Researcher: The target is a GNAT family N-acetyltransferase from Hyphomicrobiales.

Target sequence: MTDFRWVEKLAPEQYREFHEFYSKEWWTAERTLDDVTHMLAHCDLLLFCLDAESRIAGFARVLSDFTFKALIFDVIVSEKHRRQGLGQALVEQVLNHQKLKRVKSFELYCPERLVPFYEKLGFVKGASSLLFNQR

Starting minibinder: RYIEKQLPDEEDRKEFIRVAKKAIKASRNGSGYNIGVHEMVERFYEKNGLSNEQFIRMVREYKSQ

Structure prediction before any mutation:
Amino acid sequence: MTDFRWVEKLAPEQYREFHEFYSKEWWTAERTLDDVTHMLAHCDLLLFCLDAESRIAGFARVLSDFTFKALIFDVIVSEKHRRQGLGQALVEQVLNHQKLKRVKSFELYCPERLVPFYEKLGFVKGASSLLFNQR
Amino acid sequence: RYIEKQLPDEEDRKEFIRVAKKAIKASRNGSGYNIGVHEMVERFYEKNGLSNEQFIRMVREYKSQ
């Protein structure tokens, strides 16, 4: 059994390690340490999964009013730890989190290939339009 | 050149450049889904048998030109 530890904060000395972990996806690769640090300071819930060596293995972040909605962003598992159920565990930790116990709807965006994964966790594909005002 | 090694066909390299420009902008702006970029990048991967790491390495080479 692999031992993982769940934390909701990182020490400041871990922010460079986190940025290295976080930037390994194509859709995060261009984000600076400064912007990532600012992002971490402004999310309503952060979830980190640490491996047995206390290295970052997984991440998720949530924006929420703690009452009606929670938006789940950046569900990321390190390549080293993929296919061990950490993606599901990260999402389940969010869905079952005590701070979010009043939330009526958990929502996220994902590519089409991940729809079956999230459907197994109780998500239903929505029909709403997504509109952007990109600066 | 890593890009040419991975994409020997000139037309595939032209497509890569179009995809890379959008991926770079979306990553910088936090906007991967607002123009369908995420699905476009993944379809490019599948078409060309590439991994996420290979794509990122190709983008870094492209940016260094």

Modeller: All structures and binding outcomes here are computational predictions, not measurements.

Researcher: What does F55M do in the binder's helix 4?

Modeller: Predicted binding is about the same, so the starting design remains the parent. F55 rests against target W26, while methionine finds no lasting contact. The ring seems dispensable, perhaps because other binder residues still surround W26.

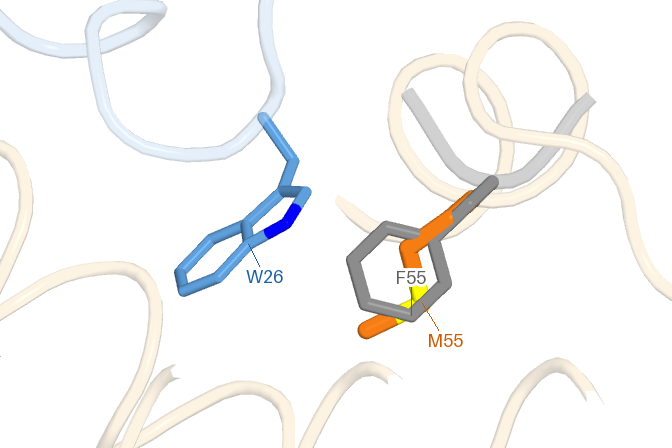
F55M beside target W26, with the old side chain gray, the new one orange and the target blue. Throughout, dashed lines are the polar contacts of just the one model drawn; some don't hold up in repeat predictions, and the text doesn't count them.

Researcher: And E42D in helix 3 with I56V in helix 4?

Modeller: The modelled interaction gets stronger, and this variant becomes the parent. Both side chains shorten. D42 keeps the salt bridge to target R113 but leaves target P111; V56 keeps target W26 but leaves E25. Those losses don't explain the gain, and neither swap can be credited alone.

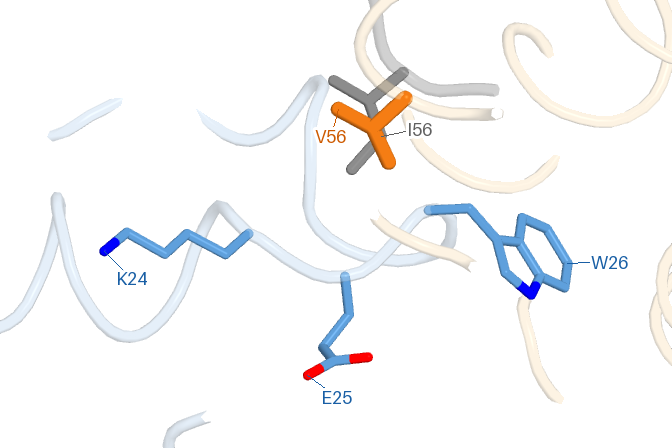
I56V with target K24, E25 and W26.

Researcher: What about Y45F in helix 3?

Modeller: Predicted binding is stronger, so F45 is carried forward. Tyrosine only grazes target W26, whereas phenylalanine packs against it. Removing the hydroxyl probably lets the ring settle against the largely nonpolar indole. Binder S27 also gains a hydrogen bond to the backbone of target T28.

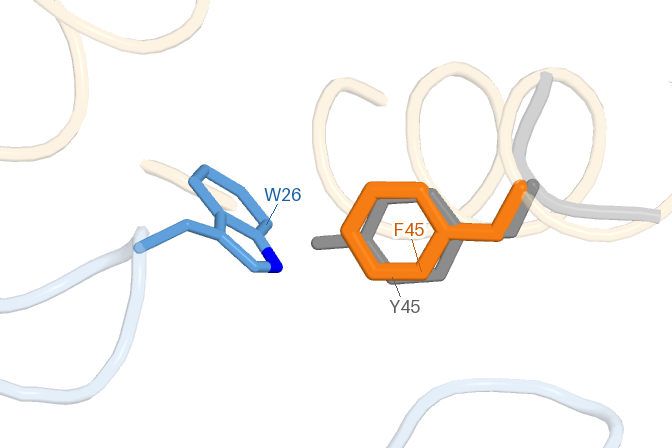
Y45F beside target W26.

Researcher: Y33N in the binder's loop, with E39R in helix 3?

Modeller: The modelled interaction gets much weaker, and the parent stays. Y33 spans target Y109, C110 and P111, but the small asparagine reaches only Y109. R39 loses glutamate's packing on target P111 and E112, along with its hydrogen bond to the E112 backbone. Either loss could matter.

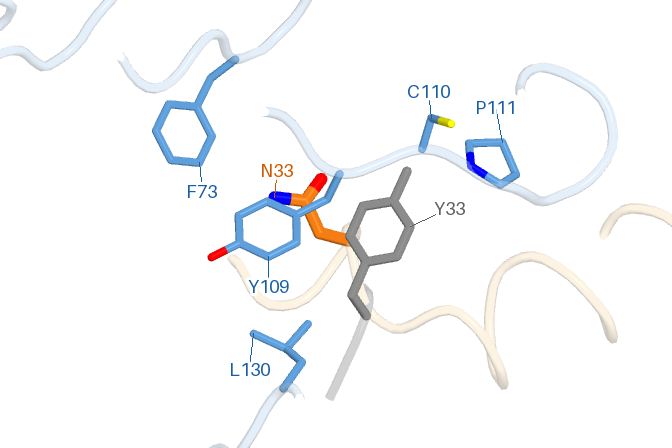
Y33N among target F73, Y109, C110, P111 and L130.

Researcher: How does F45N fare with V59A in helix 4?

Modeller: Predicted binding is weaker, so neither is kept. Polar N45 loses the contact with target W26, and A59 loses a marginal touch on target E30. The missing ring is a plausible cause, though the swaps aren't separated.

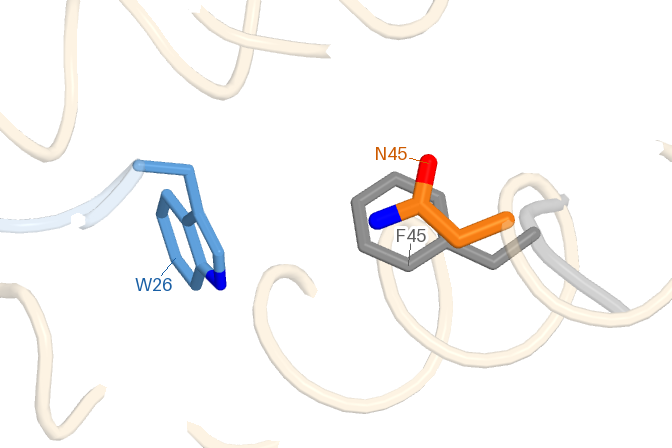
F45N beside target W26.

Researcher: Suppose Y33L comes with F45Y.

Modeller: That makes the modelled interaction much weaker, and both are dropped. L33 lies against target F73 and Y109, giving up C110 and P111. Y45 again only skims target W26. Since that reverses an earlier gain, leucine can't take all the blame.

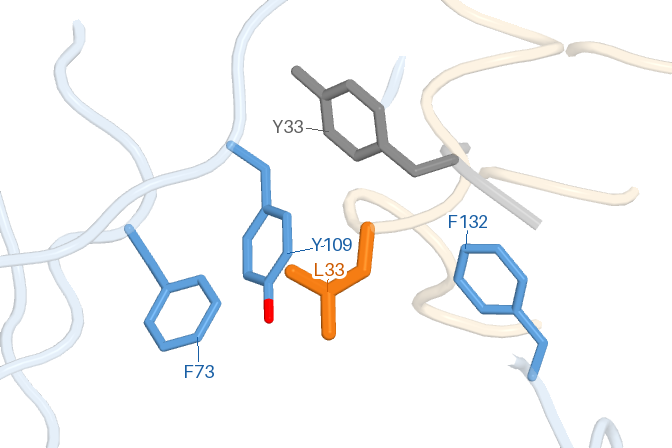
Y33L near target F73, Y109 and F132, with the old binder laid onto the new pose.

Researcher: What about N34W in the loop and H38W in helix 3?

Modeller: Predicted binding hardly changes, and the parent stands. W34 keeps target F132 and trades a hydrogen bond to target Q134 for packing. W38 keeps target W26 and W27 and adds P111. There appears to be room for both large rings, without a net benefit.

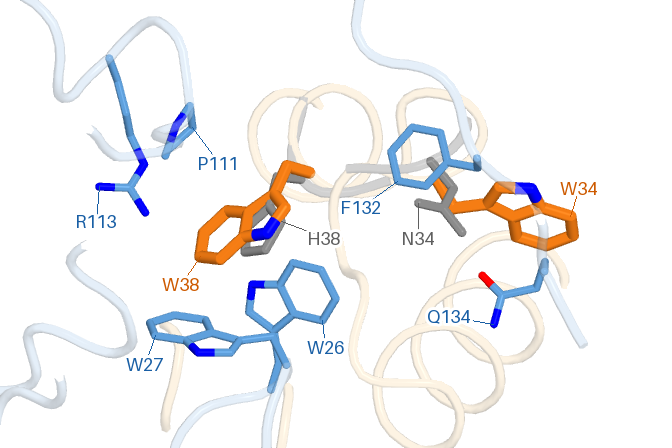
H38W and N34W with target W26, W27, P111, R113, F132 and Q134.

Researcher: And R28M in helix 2 with H38I?

Modeller: Predicted binding is much weaker, so the variant is set aside. Methionine still touches target E30 but has no charge for arginine's salt bridge. Branched I38 holds target W26 while exchanging W27 for P111, and binder Y33 slips off target C110 and P111. Lost charge pairing and altered packing may both contribute.

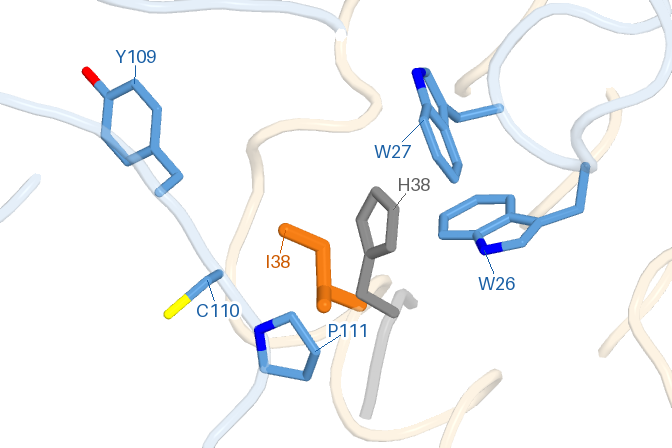
H38I among target W26, W27, Y109, C110 and P111.

Researcher: What happens with Y33Q and V56K?

Modeller: The modelled interaction gets weaker, leaving the parent in place. K56 keeps target W26, adds packing on target K24 and hydrogen-bonds to the target backbone at S23 and K24. Q33, however, leaves the target's Y109 patch and merely brushes F132. Lysine's new contacts may not make up for the aromatic ring.

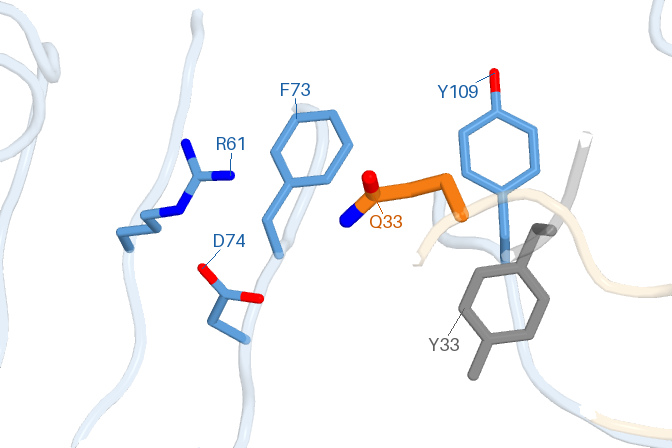
Y33Q near target R61, F73, D74 and Y109, with the old binder superimposed on the new pose.

Researcher: How about E39L alone?

Modeller: Predicted binding is weaker, so E39 stays. Leucine removes a negative charge close to target E112, which might sound helpful. But its side chain can't hydrogen-bond to that residue's backbone, and the packing on target P111 and E112 goes too. Those contacts apparently outweigh the repulsion.

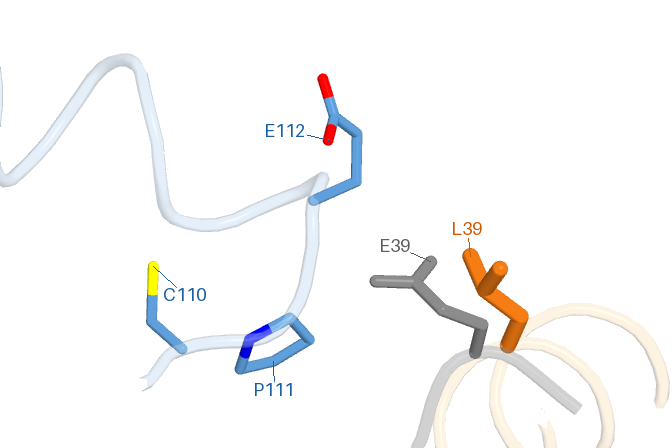
E39L with target C110, P111 and E112.

Researcher: I24Y in helix 2, together with R60W in helix 4?

Modeller: The modelled interaction becomes much weaker, and neither is retained. Y24 meets target E30 as isoleucine does, and binder position 60 has no stable target contact either way. Binder R28 loses its salt bridge to E30, possibly disturbed by the bulkier tyrosine, but the contacts explain the size of the drop poorly.

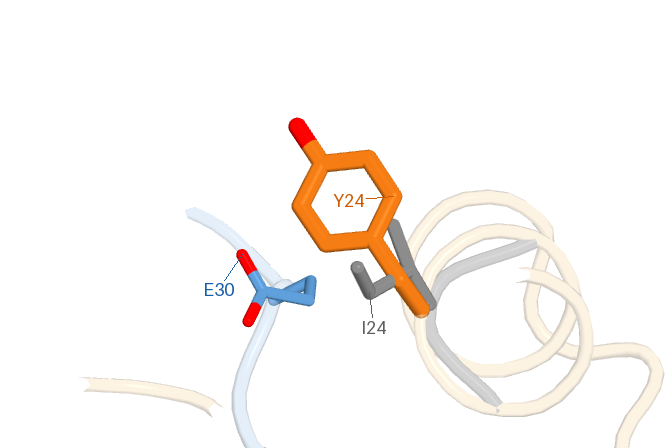
I24Y beside target E30.

Researcher: What do S27G in helix 2 and K63S in helix 4 do?

Modeller: They make predicted binding much weaker, so the parent stays. S27 hydrogen-bonds to the target backbone from W27 through E30 and packs there. Glycine, lacking a side chain, keeps only the backbone hydrogen bond to target R31. Short, neutral S63 loses lysine's salt bridge to target E30. Both swaps remove polar contacts with the same loop, and their shares are unknown.

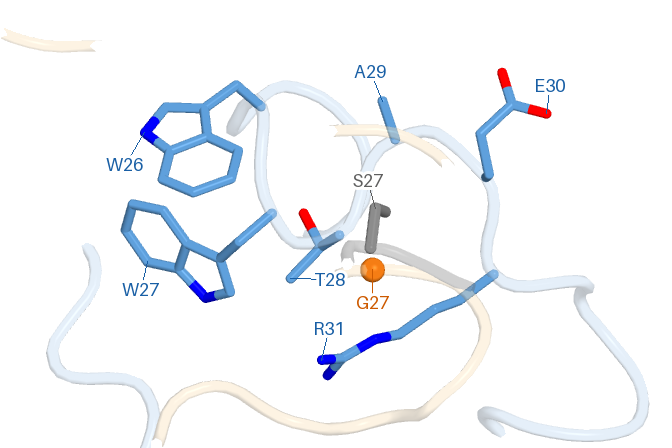
S27G against the target stretch from W26 to R31.

Researcher: And A23V in helix 2?

Modeller: The modelled interaction gets weaker, and alanine is kept. Both residues touch target W26, but with valine, binder S27 loses its bond to target T28 and binder E39 its packing on target E112. The added bulk may nudge a close fit out of place.

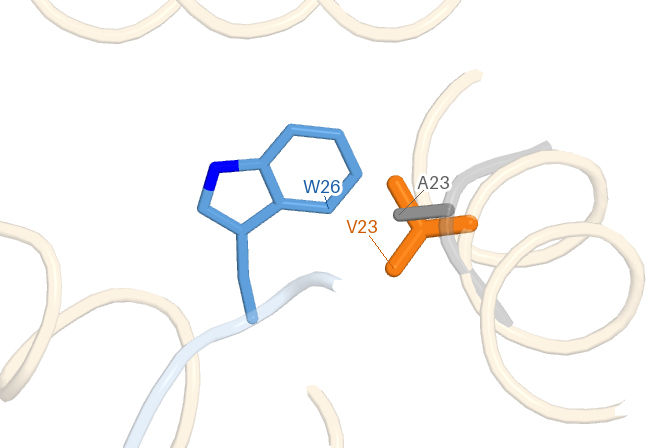
A23V beside target W26.

Researcher: What about V59I?

Modeller: Predicted binding is essentially unchanged, so V59 remains. Either side chain only grazes target E30, suggesting that the extra carbon has little to engage.

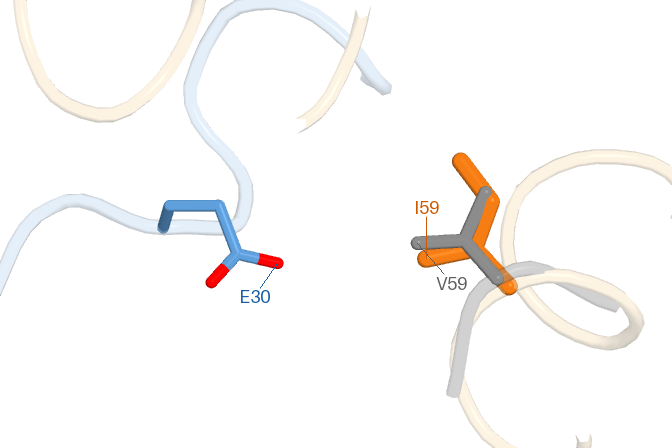
V59I beside target E30.

Researcher: S31D in the loop, with N52L in helix 4?

Modeller: The modelled interaction is much weaker, and both are discarded. D31 gains packing on target F132 and Q134 and a hydrogen bond to Q134. L52 lies against target E25 and W26 but lacks the amide that bonds to the backbone of target K24 and W26. Binder S27 and Y33 shift their contacts too. The lost bonds may be responsible, though D31 can't be cleared.

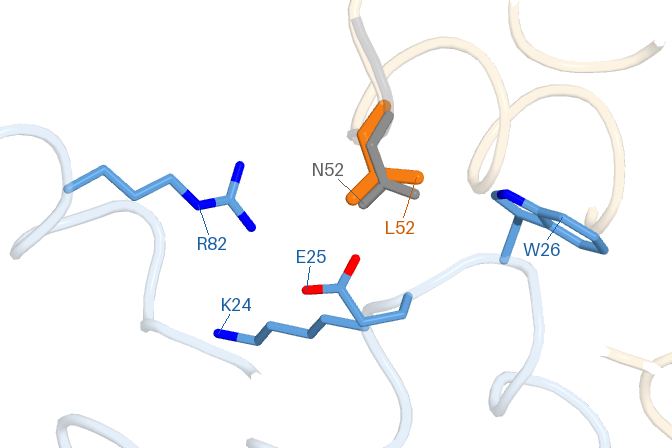
N52L with target K24, E25, W26 and R82.

Researcher: What does E39R do by itself?

Modeller: Predicted binding is much weaker, so glutamate stays. Although opposite in charge to target E112, arginine forms no lasting target contact, and binder N34 also loses target F132 and Q134. This swap is thus enough for a large drop without Y33N, probably because it gives up glutamate's fit against the backbone.

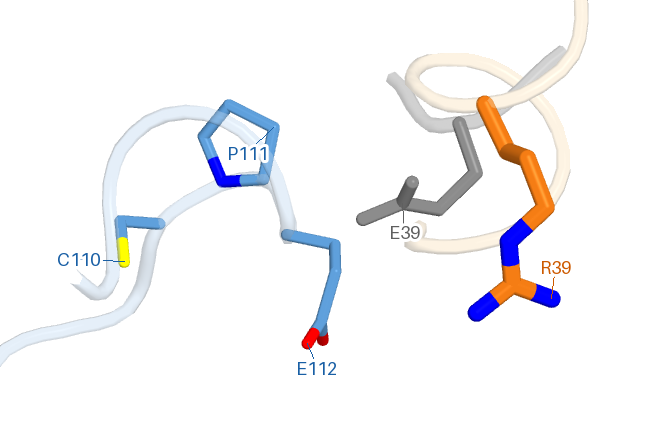
E39R with target C110, P111 and E112.

Researcher: Which design comes out best overall?

Modeller: The one carrying E42D, Y45F and I56V. Its predicted binding is much stronger than the starting design's, and its interface is modelled with confidence.

Final sequence: RYIEKQLPDEEDRKEFIRVAKKAIKASRNGSGYNIGVHEMVDRFFEKNGLSNEQFVRMVREYKSQ

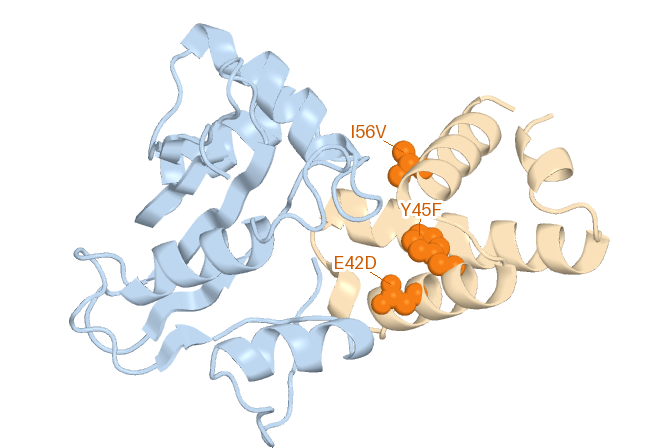
The whole final complex, with the target pale blue, the binder pale orange and the side chains changed by E42D, Y45F and I56V as orange spheres.

Researcher: So what does this target want from a binder?

Modeller: The predictions favor snug, mostly nonpolar packing around target W26: small A23, valines at 37, 41 and 56, and phenylalanine rather than tyrosine or asparagine at 45. They favor hydrogen-bonding side chains facing the target backbone, namely binder S27, N52 and E39. Positive R28 and K63 pair with target E30, and acidic D42 with target R113. Rings appear to suit binder position 33, over target Y109 to P111, and position 38, against target W26 and W27.

Single swaps support the preferences at 23, 39 and 45; the rest lean on paired swaps or contacts alone. The predictions argue against enlarging A23, removing the ring at 33, trading backbone hydrogen bonds for hydrophobic bulk, or replacing E39 merely because a like charge sits nearby.